A loop phenylalanine, closely surrounded by side chains from one binder helix, is the most distinctive residue of this site. The target is an Enterobacterales protein of the histidine phosphatase superfamily (Branch 1), or possibly one domain of it.

Target sequence: MRSIFFLLLLLVAENCQAERTFVFFRHAEKQMNFSGQLSCQGLNRALRLPEVLVPRYGKPDELYASAPIEEKEGSSIRAVATLMPIAIQTSESIGLQFHARDTHALVSRLLASDNHQVTYIAWEHDHLVDAVKELVSSTGGESAQIPSISPFDYDSIYLVKLDKHLRFKSFTLEKEGLNQLPTQCVNPIES

Starting minibinder, 88 residues: GELMRRIQRRIAKLFEKILNEVAAVYASMTAAEKKETDRIMWKLGDYGDELYKMAVDDDDEADFMAVLAKFDKEHAKADKIKQRVLAR

The predicted pose of the binder on its target:
């Protein structure tokens, strides 16, 4: 009985390590003044993301955000800010090697790494779908199934799963469920 | 300079206004109108971001005005779609 139970635990552990999960989402709500910041509503969304994503998809062991352009003031930090509460609670570094347009380089890096199980990716809206399409098509899936994203959509999750050999298993469009958060910051300053 | 920053602040207000107005009628749009509106609004966002960075970096005013002209053209397209939807 103990030997059979030990063998079953080993088989279950091996099966749990077979799958690669990629959780792509857009940066949270932006300020309309083009400052590169989240709005207060966007900050409220970012603060809620760990409690939504981690129970569903597991703790991430790899994080990427579309990087701001370091030489320019006012460069967008929205993807970094969106991912920050997750990064803090999981003690994971945020990968910032790639700017929003570097989707081919991002996908190449994701496929070159085989020591990660769950990756969260916060990205700029236009290039988010390009990255998801490339990940799916490069692994044998049909990229035509990947829907476009509306500029009003901050709630969609582009979920891609690969098998242990990095072959496409599934794509699912899911929702964060965070569209009705307050528009005000906690402890707002007077303007 | 100062002129570019003043223009950029007006552009941000124009963007916020048209974004809110388009959002208010978006559910009433056809699928074709939604697709075109999405394309236009993303371009406005990109040009708005570019104008902000140019104003902050104090870039060449001629280059700034060229991007501003592109923003104005797309804003007019968004306004036309909005007016068409409201007229129905």
């Amino acid at each position: 009985m103990r030997s059979i139970f030990f063998l079953l635990l080993l088989l279950v552990a091996e099966n749990c390590q077979a799958e690669r999960t990629f959780v792509f989402f857009r940066h949270a709500e932006k300020q309309m003044n083009f400052s590169g910041q989240l709005s207060c509503q966007g900050l409220n969304r970012a603060l809620r993301l760990p409690e939504v994503l981690v129970p569903r998809y597991g703790k991430p062991d790899e994080l990427y955000a579309s990087a701001p352009i370091e030489e320019k003031e006012g460069s967008s930090i929205r993807a970094v800010a969106t991912l920050m509460p997750i990064a803090i609670q999981t003690s994971e570094s945020i990968g910032l090697q790639f700017h929003a347009r570097d989707t081919h380089a991002l996908v190449s890096r994701l496929l070159a790494s085989d020591n990660h199980q769950v990756t969260y990716i916060a990205w700029e809206h236009d290039h988010l779908v390009d990255a998801v399409k490339e990940l799916v098509s490069s692994t044998g899936g049909e990229s035509a199934q990947i829907p476009s994203i509306s500029p009003f959509d901050y709630d969609s999750i582009y979920l891609v799963k690969l098998d242990k050999h990095l072959r496409f298993k599934s794509f699912t469009l899911e929702k964060e469920g965070l569209n009705q958060l307050p528009t005000q910051c906690v402890n707002p300053i007077e303007s | 300079g100062e002129l570019m920053r003043r223009i950029q602040r007006r552009i941000a207000k124009l963007f916020e206004k048209i974004l809110n107005e388009v959002a208010a009628v978006y559910a009433s749009m056809t699928a074709a109108e939604k697709k075109e509106t999405d394309r236009i609004m993303w371009k406005l966002g990109d040009y708005g971001d570019e104008l902000y960075k140019m104003a902050v970096d104090d870039d060449d005013e001629a280059d700034f005005m060229a991007v501003l002209a592109k923003f104005d053209k797309e804003h007019a397209k968004a306004d036309k779609i909005k007016q068409r939807v409201l007229a129905r």

Every structure and binding outcome here is computed rather than measured.

That phenylalanine is the target's Phe152. Binder helix 1 runs from target residues Met32, Asn33 and Phe34 across to it, while helix 2 stretches from the target's Pro151, past His125, to Glu73. Substitutions always refer to the binder, and each round is made on, and compared with, the best design so far.

## Round 1: E16H and D46A

My guess from the prediction is that E16H with D46A greatly weakens binding. Glu16 rests on the target's Met32, while Asp46 has no steady partner. The variant has no reliable placement, so its contacts cannot tell us which substitution matters.

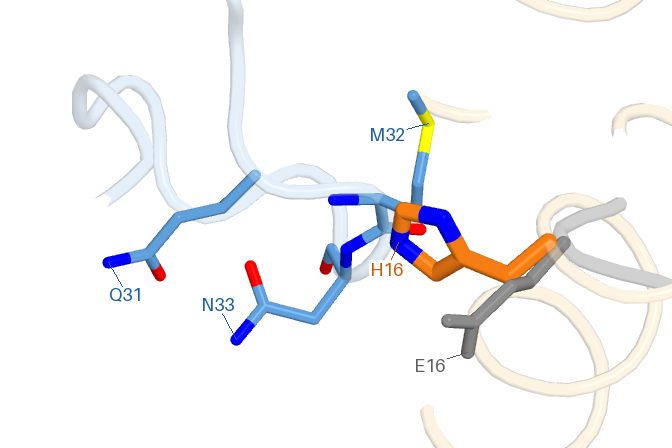
E16H laid onto the earlier pose near target Met32, with the old side chain gray, the new one orange and target residues blue. These views use one predicted model apiece and draw its polar contacts as dashes; the text goes by what most predictions agree on, which may be fewer bonds.

## Round 2: W42Y and D46Y

With W42Y and D46Y, the modelled interaction is undermined. Trp42 spans the target's His125, Asp126 and Ile149 through Pro151. Tyrosine may be too small to cover that patch, but the new pose is uncertain and D46Y could contribute.

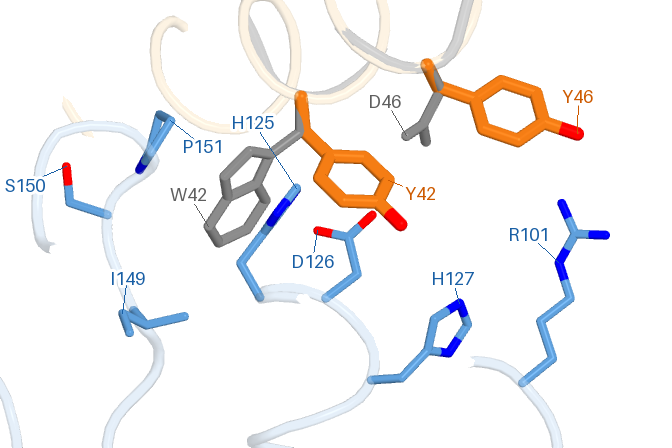
W42Y and D46Y laid onto the earlier pose near target His125, Asp126 and Pro151.

## Round 3: W42D and D57N

Under W42D and D57N, the interface is expected to become much weaker. No dependable pose emerges. I suspect the lost tryptophan, since Asp57 only grazes the target's Glu73, although this pair cannot separate the two effects.

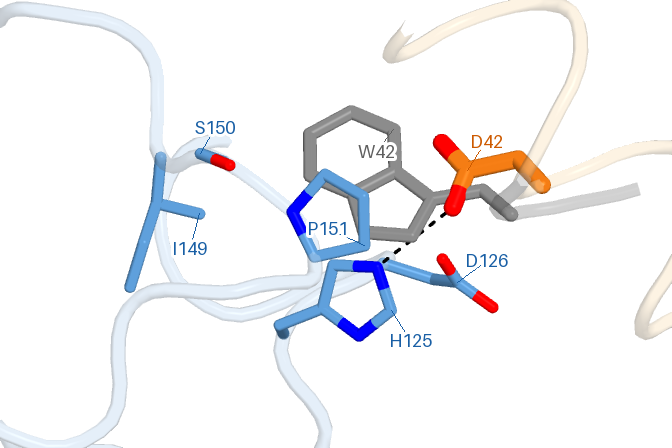
W42D beside target His125, Asp126 and Pro151.

## Round 4: L19V and D38M

Predicted affinity for the L19V and D38M variant drops steeply. Leu19 bridges the target's Met32 and Phe152, and Asp38 lies against its Ser150 and Pro151. Valine may not reach, or methionine may suit that loop poorly; the model leaves the new contacts unresolved.

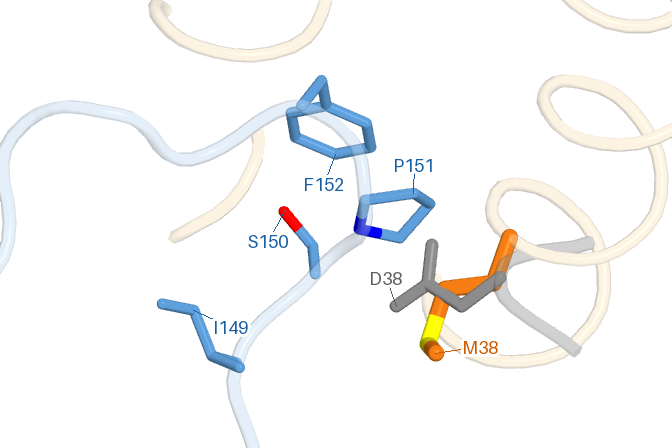
D38M beside target Ser150 and Pro151.

## Round 5: F15N and D57F

I expect F15N with D57F to weaken binding. Phe15 makes a hydrophobic contact with the target's Met32 and Phe34, which a small polar amide would probably lose. Without a trustworthy pose, I cannot exclude a cost from D57F.

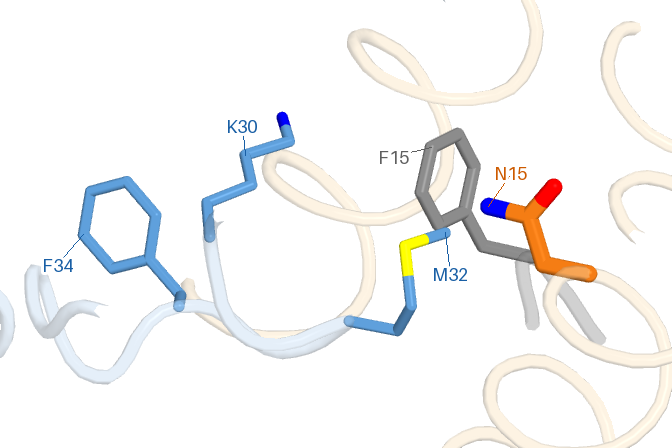
F15N beside target Lys30, Met32 and Phe34.

## Round 6: W42D

Due to W42D alone, the predicted interaction is severely undermined. The binder no longer settles into a clear position, so this substitution is enough to account for round 3. It likely costs twice, removing a broad ring and bringing negative charge toward the target's Asp126.

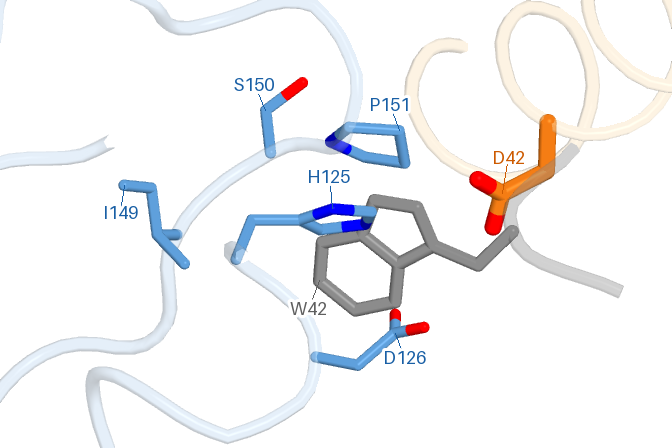
W42D with target Asp126 and the Ile149 to Pro151 stretch.

## Round 7: Y52E and V56L

Under Y52E and V56L, the computed interface becomes far weaker. Tyr52 lies across the target's Phe34, Ser35 and Gly74, and Val56 touches its Glu73. Glutamate plausibly gives up aromatic packing and adds an acid near another, though the new geometry is unknown and leucine may share the blame.

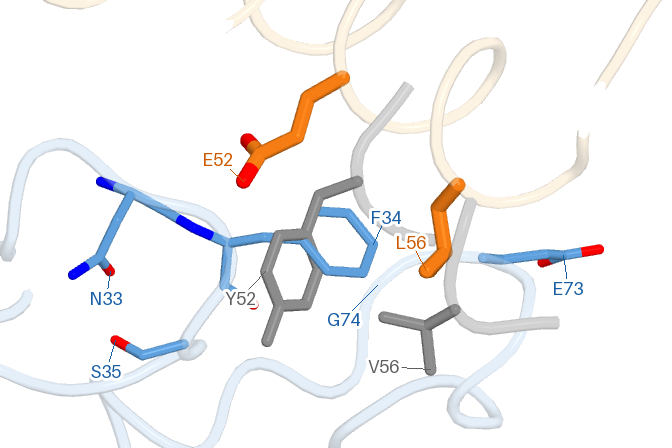
Y52E and V56L near target Phe34, Glu73 and Gly74.

## Round 8: D38L and V56R

Predicted affinity for the D38L and V56R variant goes down sharply. Arginine might in principle pair with the target's Glu73, but no credible complex forms. As in round 4, position 38 turns hydrophobic beside the target's Ser150, a possible cause that neither round isolates.

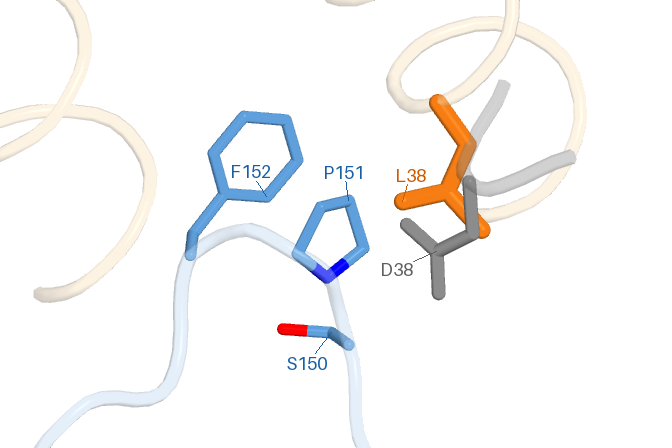
D38L beside target Ser150, Pro151 and Phe152.

## Round 9: Y26W and L44V

My reading of the model is that Y26W with L44V weakens binding considerably. Tyr26 leans on the target's Phe152, whereas Leu44 just brushes its Phe34. Tryptophan may crowd the group around Phe152, but the variant's placement is too doubtful to say.

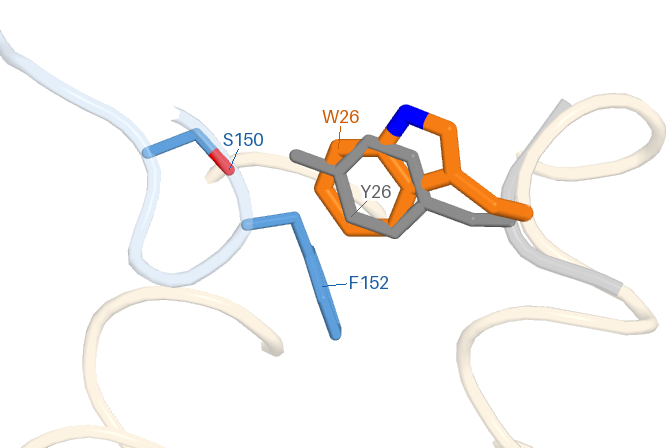
Y26W laid onto the earlier pose near target Ser150 and Phe152.

## Round 10: F15Y and W42N

With F15Y and W42N, the computed interaction is undermined. Position 15 keeps a ring to offer the target's Met32 and Phe34, while position 42 loses the one covering His125 and Pro151. The pose is ambiguous, but asparagine seems the likelier cause.

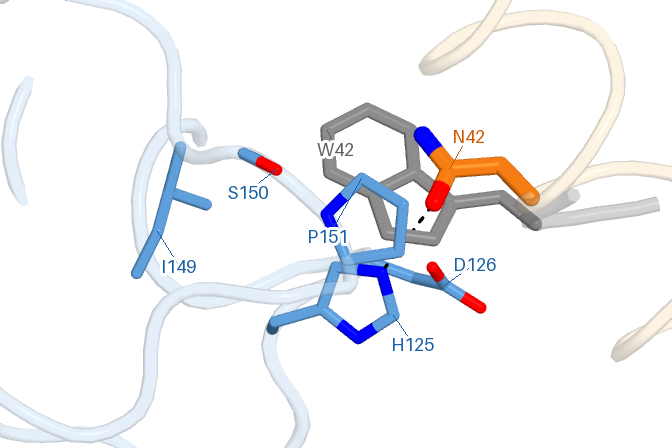
W42N beside target His125, Asp126 and Pro151.

## Round 11: F15Y

Under F15Y alone, the interface is predicted to become stronger. Tyr15 preserves the packing against the target's Met32 and Phe34, and now also touches and hydrogen-bonds to Lys30. The hydroxyl apparently adds a polar contact at no cost to the hydrophobic ones, which points to W42N as the problem in round 10. F15Y is carried forward.

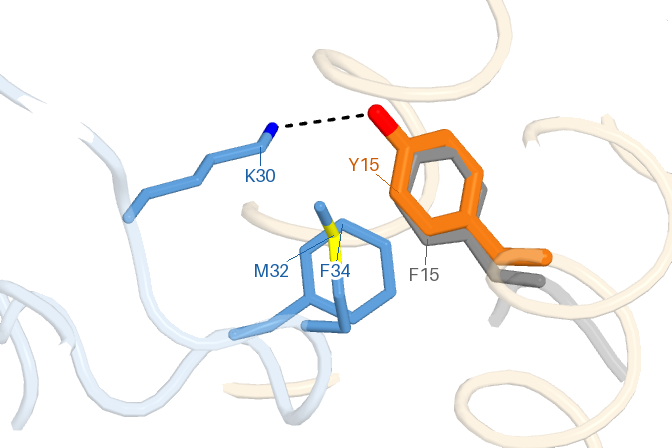
F15Y beside target Lys30, Met32 and Phe34.

## Round 12: A23K and D57N

Predicted affinity for the A23K and D57N variant goes up. In the best design so far, Asp57 hydrogen-bonds to the backbone of the target's Glu73 but sits near its negative side chain. Neutral Asn57 keeps the bond and nestles against Lys72 and Glu73, presumably relieving repulsion. Lys23 contacts the target's Phe152, as alanine does. Either could supply the gain, and both are kept.

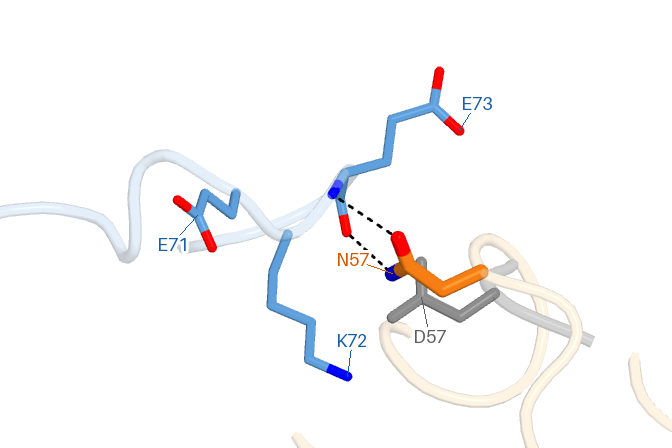
D57N beside target Glu71, Lys72 and Glu73.

## Round 13: Y26L and L44T

I expect Y26L with L44T to weaken binding greatly. Leucine removes an aromatic partner of the target's Phe152, and threonine is a poorer helix former than the leucine it replaces. With no convincing pose, both explanations stay open.

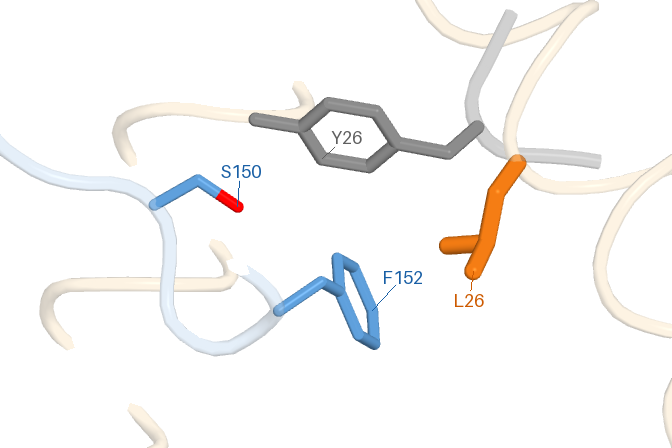
Y26L laid onto the earlier pose near target Ser150 and Phe152.

## Round 14: L19W and L44V

Due to L19W and L44V, the modelled interaction is reinforced. Trp19 retains leucine's contacts with the target's Met32 and Phe152 and extends to Pro151 and Tyr154. Val44 has no steady target contact, so the larger ring is the likelier, though unproven, source of the gain. Elsewhere, binder Asp49 picks up the target's Phe34, and Trp42 lets go of its Asp126. Both substitutions are carried forward.

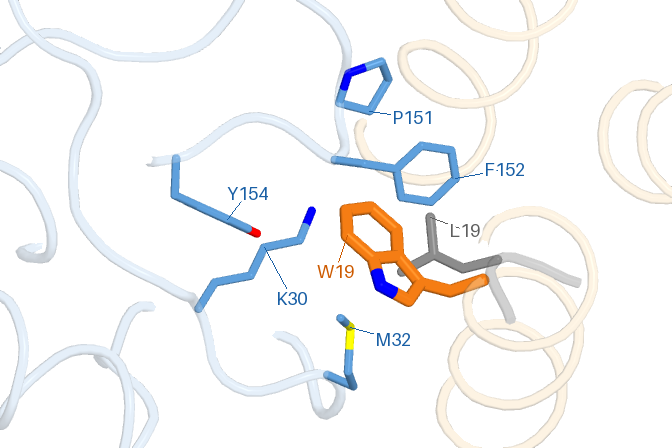
L19W among target Met32, Pro151, Phe152 and Tyr154.

## Round 15: E16Y and W42H

Under E16Y and W42H, the predicted interface becomes much weaker. Trp42 now covers the target's Arg26, His125 and Ile149 through Pro151, with a hydrogen bond to the Ile149 backbone. His42 trades all that for packing and a hydrogen bond with Asp126, seemingly a poor exchange. Tyr16, like the glutamate, stays on the target's Met32.

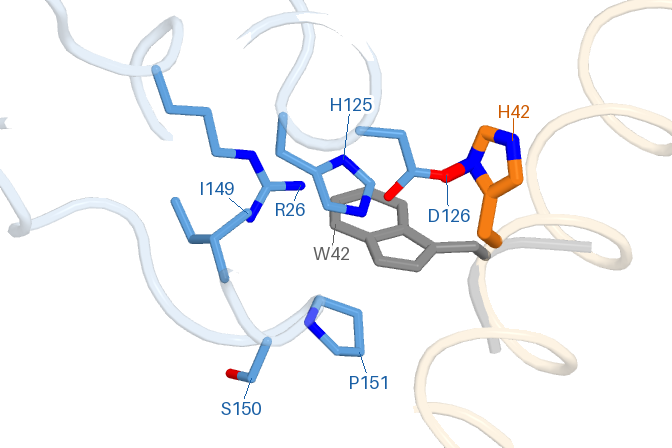
W42H near target Arg26, His125, Asp126 and Ile149.

## Round 16: A12M and M41W

Predicted affinity for the A12M and M41W variant goes down. Met12 keeps alanine's contacts with the target's Asn33 and Phe34, and Trp41 keeps Pro151 while adding Phe152. However, binder Tyr15 loses its packing against the target's Lys30. The added bulk may shift the fit, but the contacts explain this only partly.

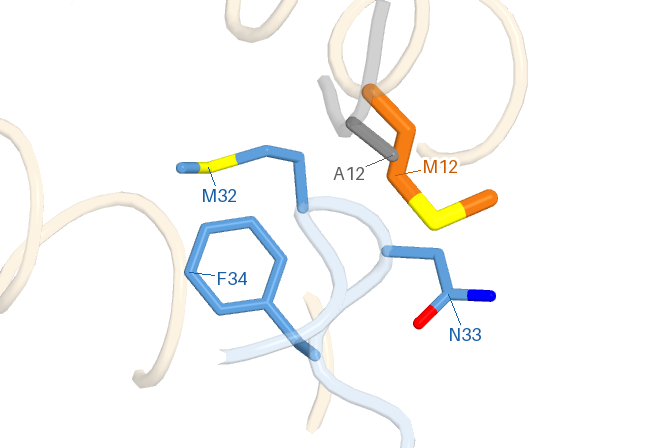
A12M beside target Met32, Asn33 and Phe34.

## What the target asks of a binder

The best design overall comes from round 14. It carries F15Y, L19W, A23K, L44V and D57N, and is predicted to bind far better than the start.

Final sequence: GELMRRIQRRIAKLYEKIWNEVKAVYASMTAAEKKETDRIMWKVGDYGDELYKMAVNDDDEADFMAVLAKFDKEHAKADKIKQRVLAR

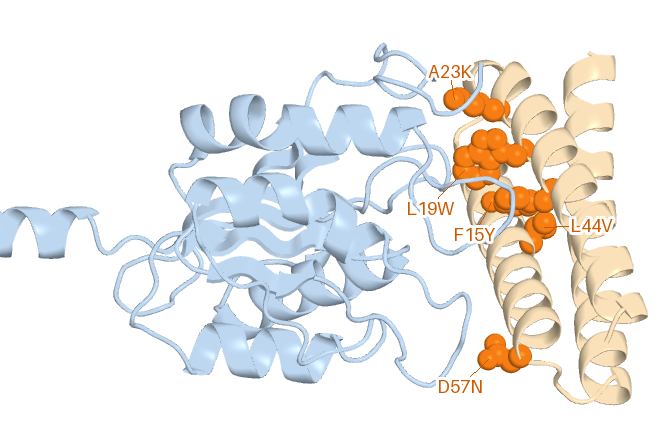
The whole final complex, with the target pale blue, the binder pale orange and side chains that differ from the start as orange spheres.

The predictions favor broad aromatic side chains laid against the target's loops. They prefer tryptophan at binder position 42, between the target's His125 and Pro151, and tyrosine at 15, covering Met32 and Phe34 while bonding to Lys30. Single substitutions support both choices.

Paired substitutions suggest tryptophan at 19 and tyrosine at 26 around the target's Phe152, and tyrosine at 52 on its Phe34. Toward the edges, the models favor polar partners: aspartate at 38 for the target's Ser150, and neutral asparagine at 57 beside its Glu73.

The predictions argue against shrinking position 42 and, more tentatively, against removing the rings at 15, 26 or 52, making 38 hydrophobic, or adding bulk at 12, 26 and 41.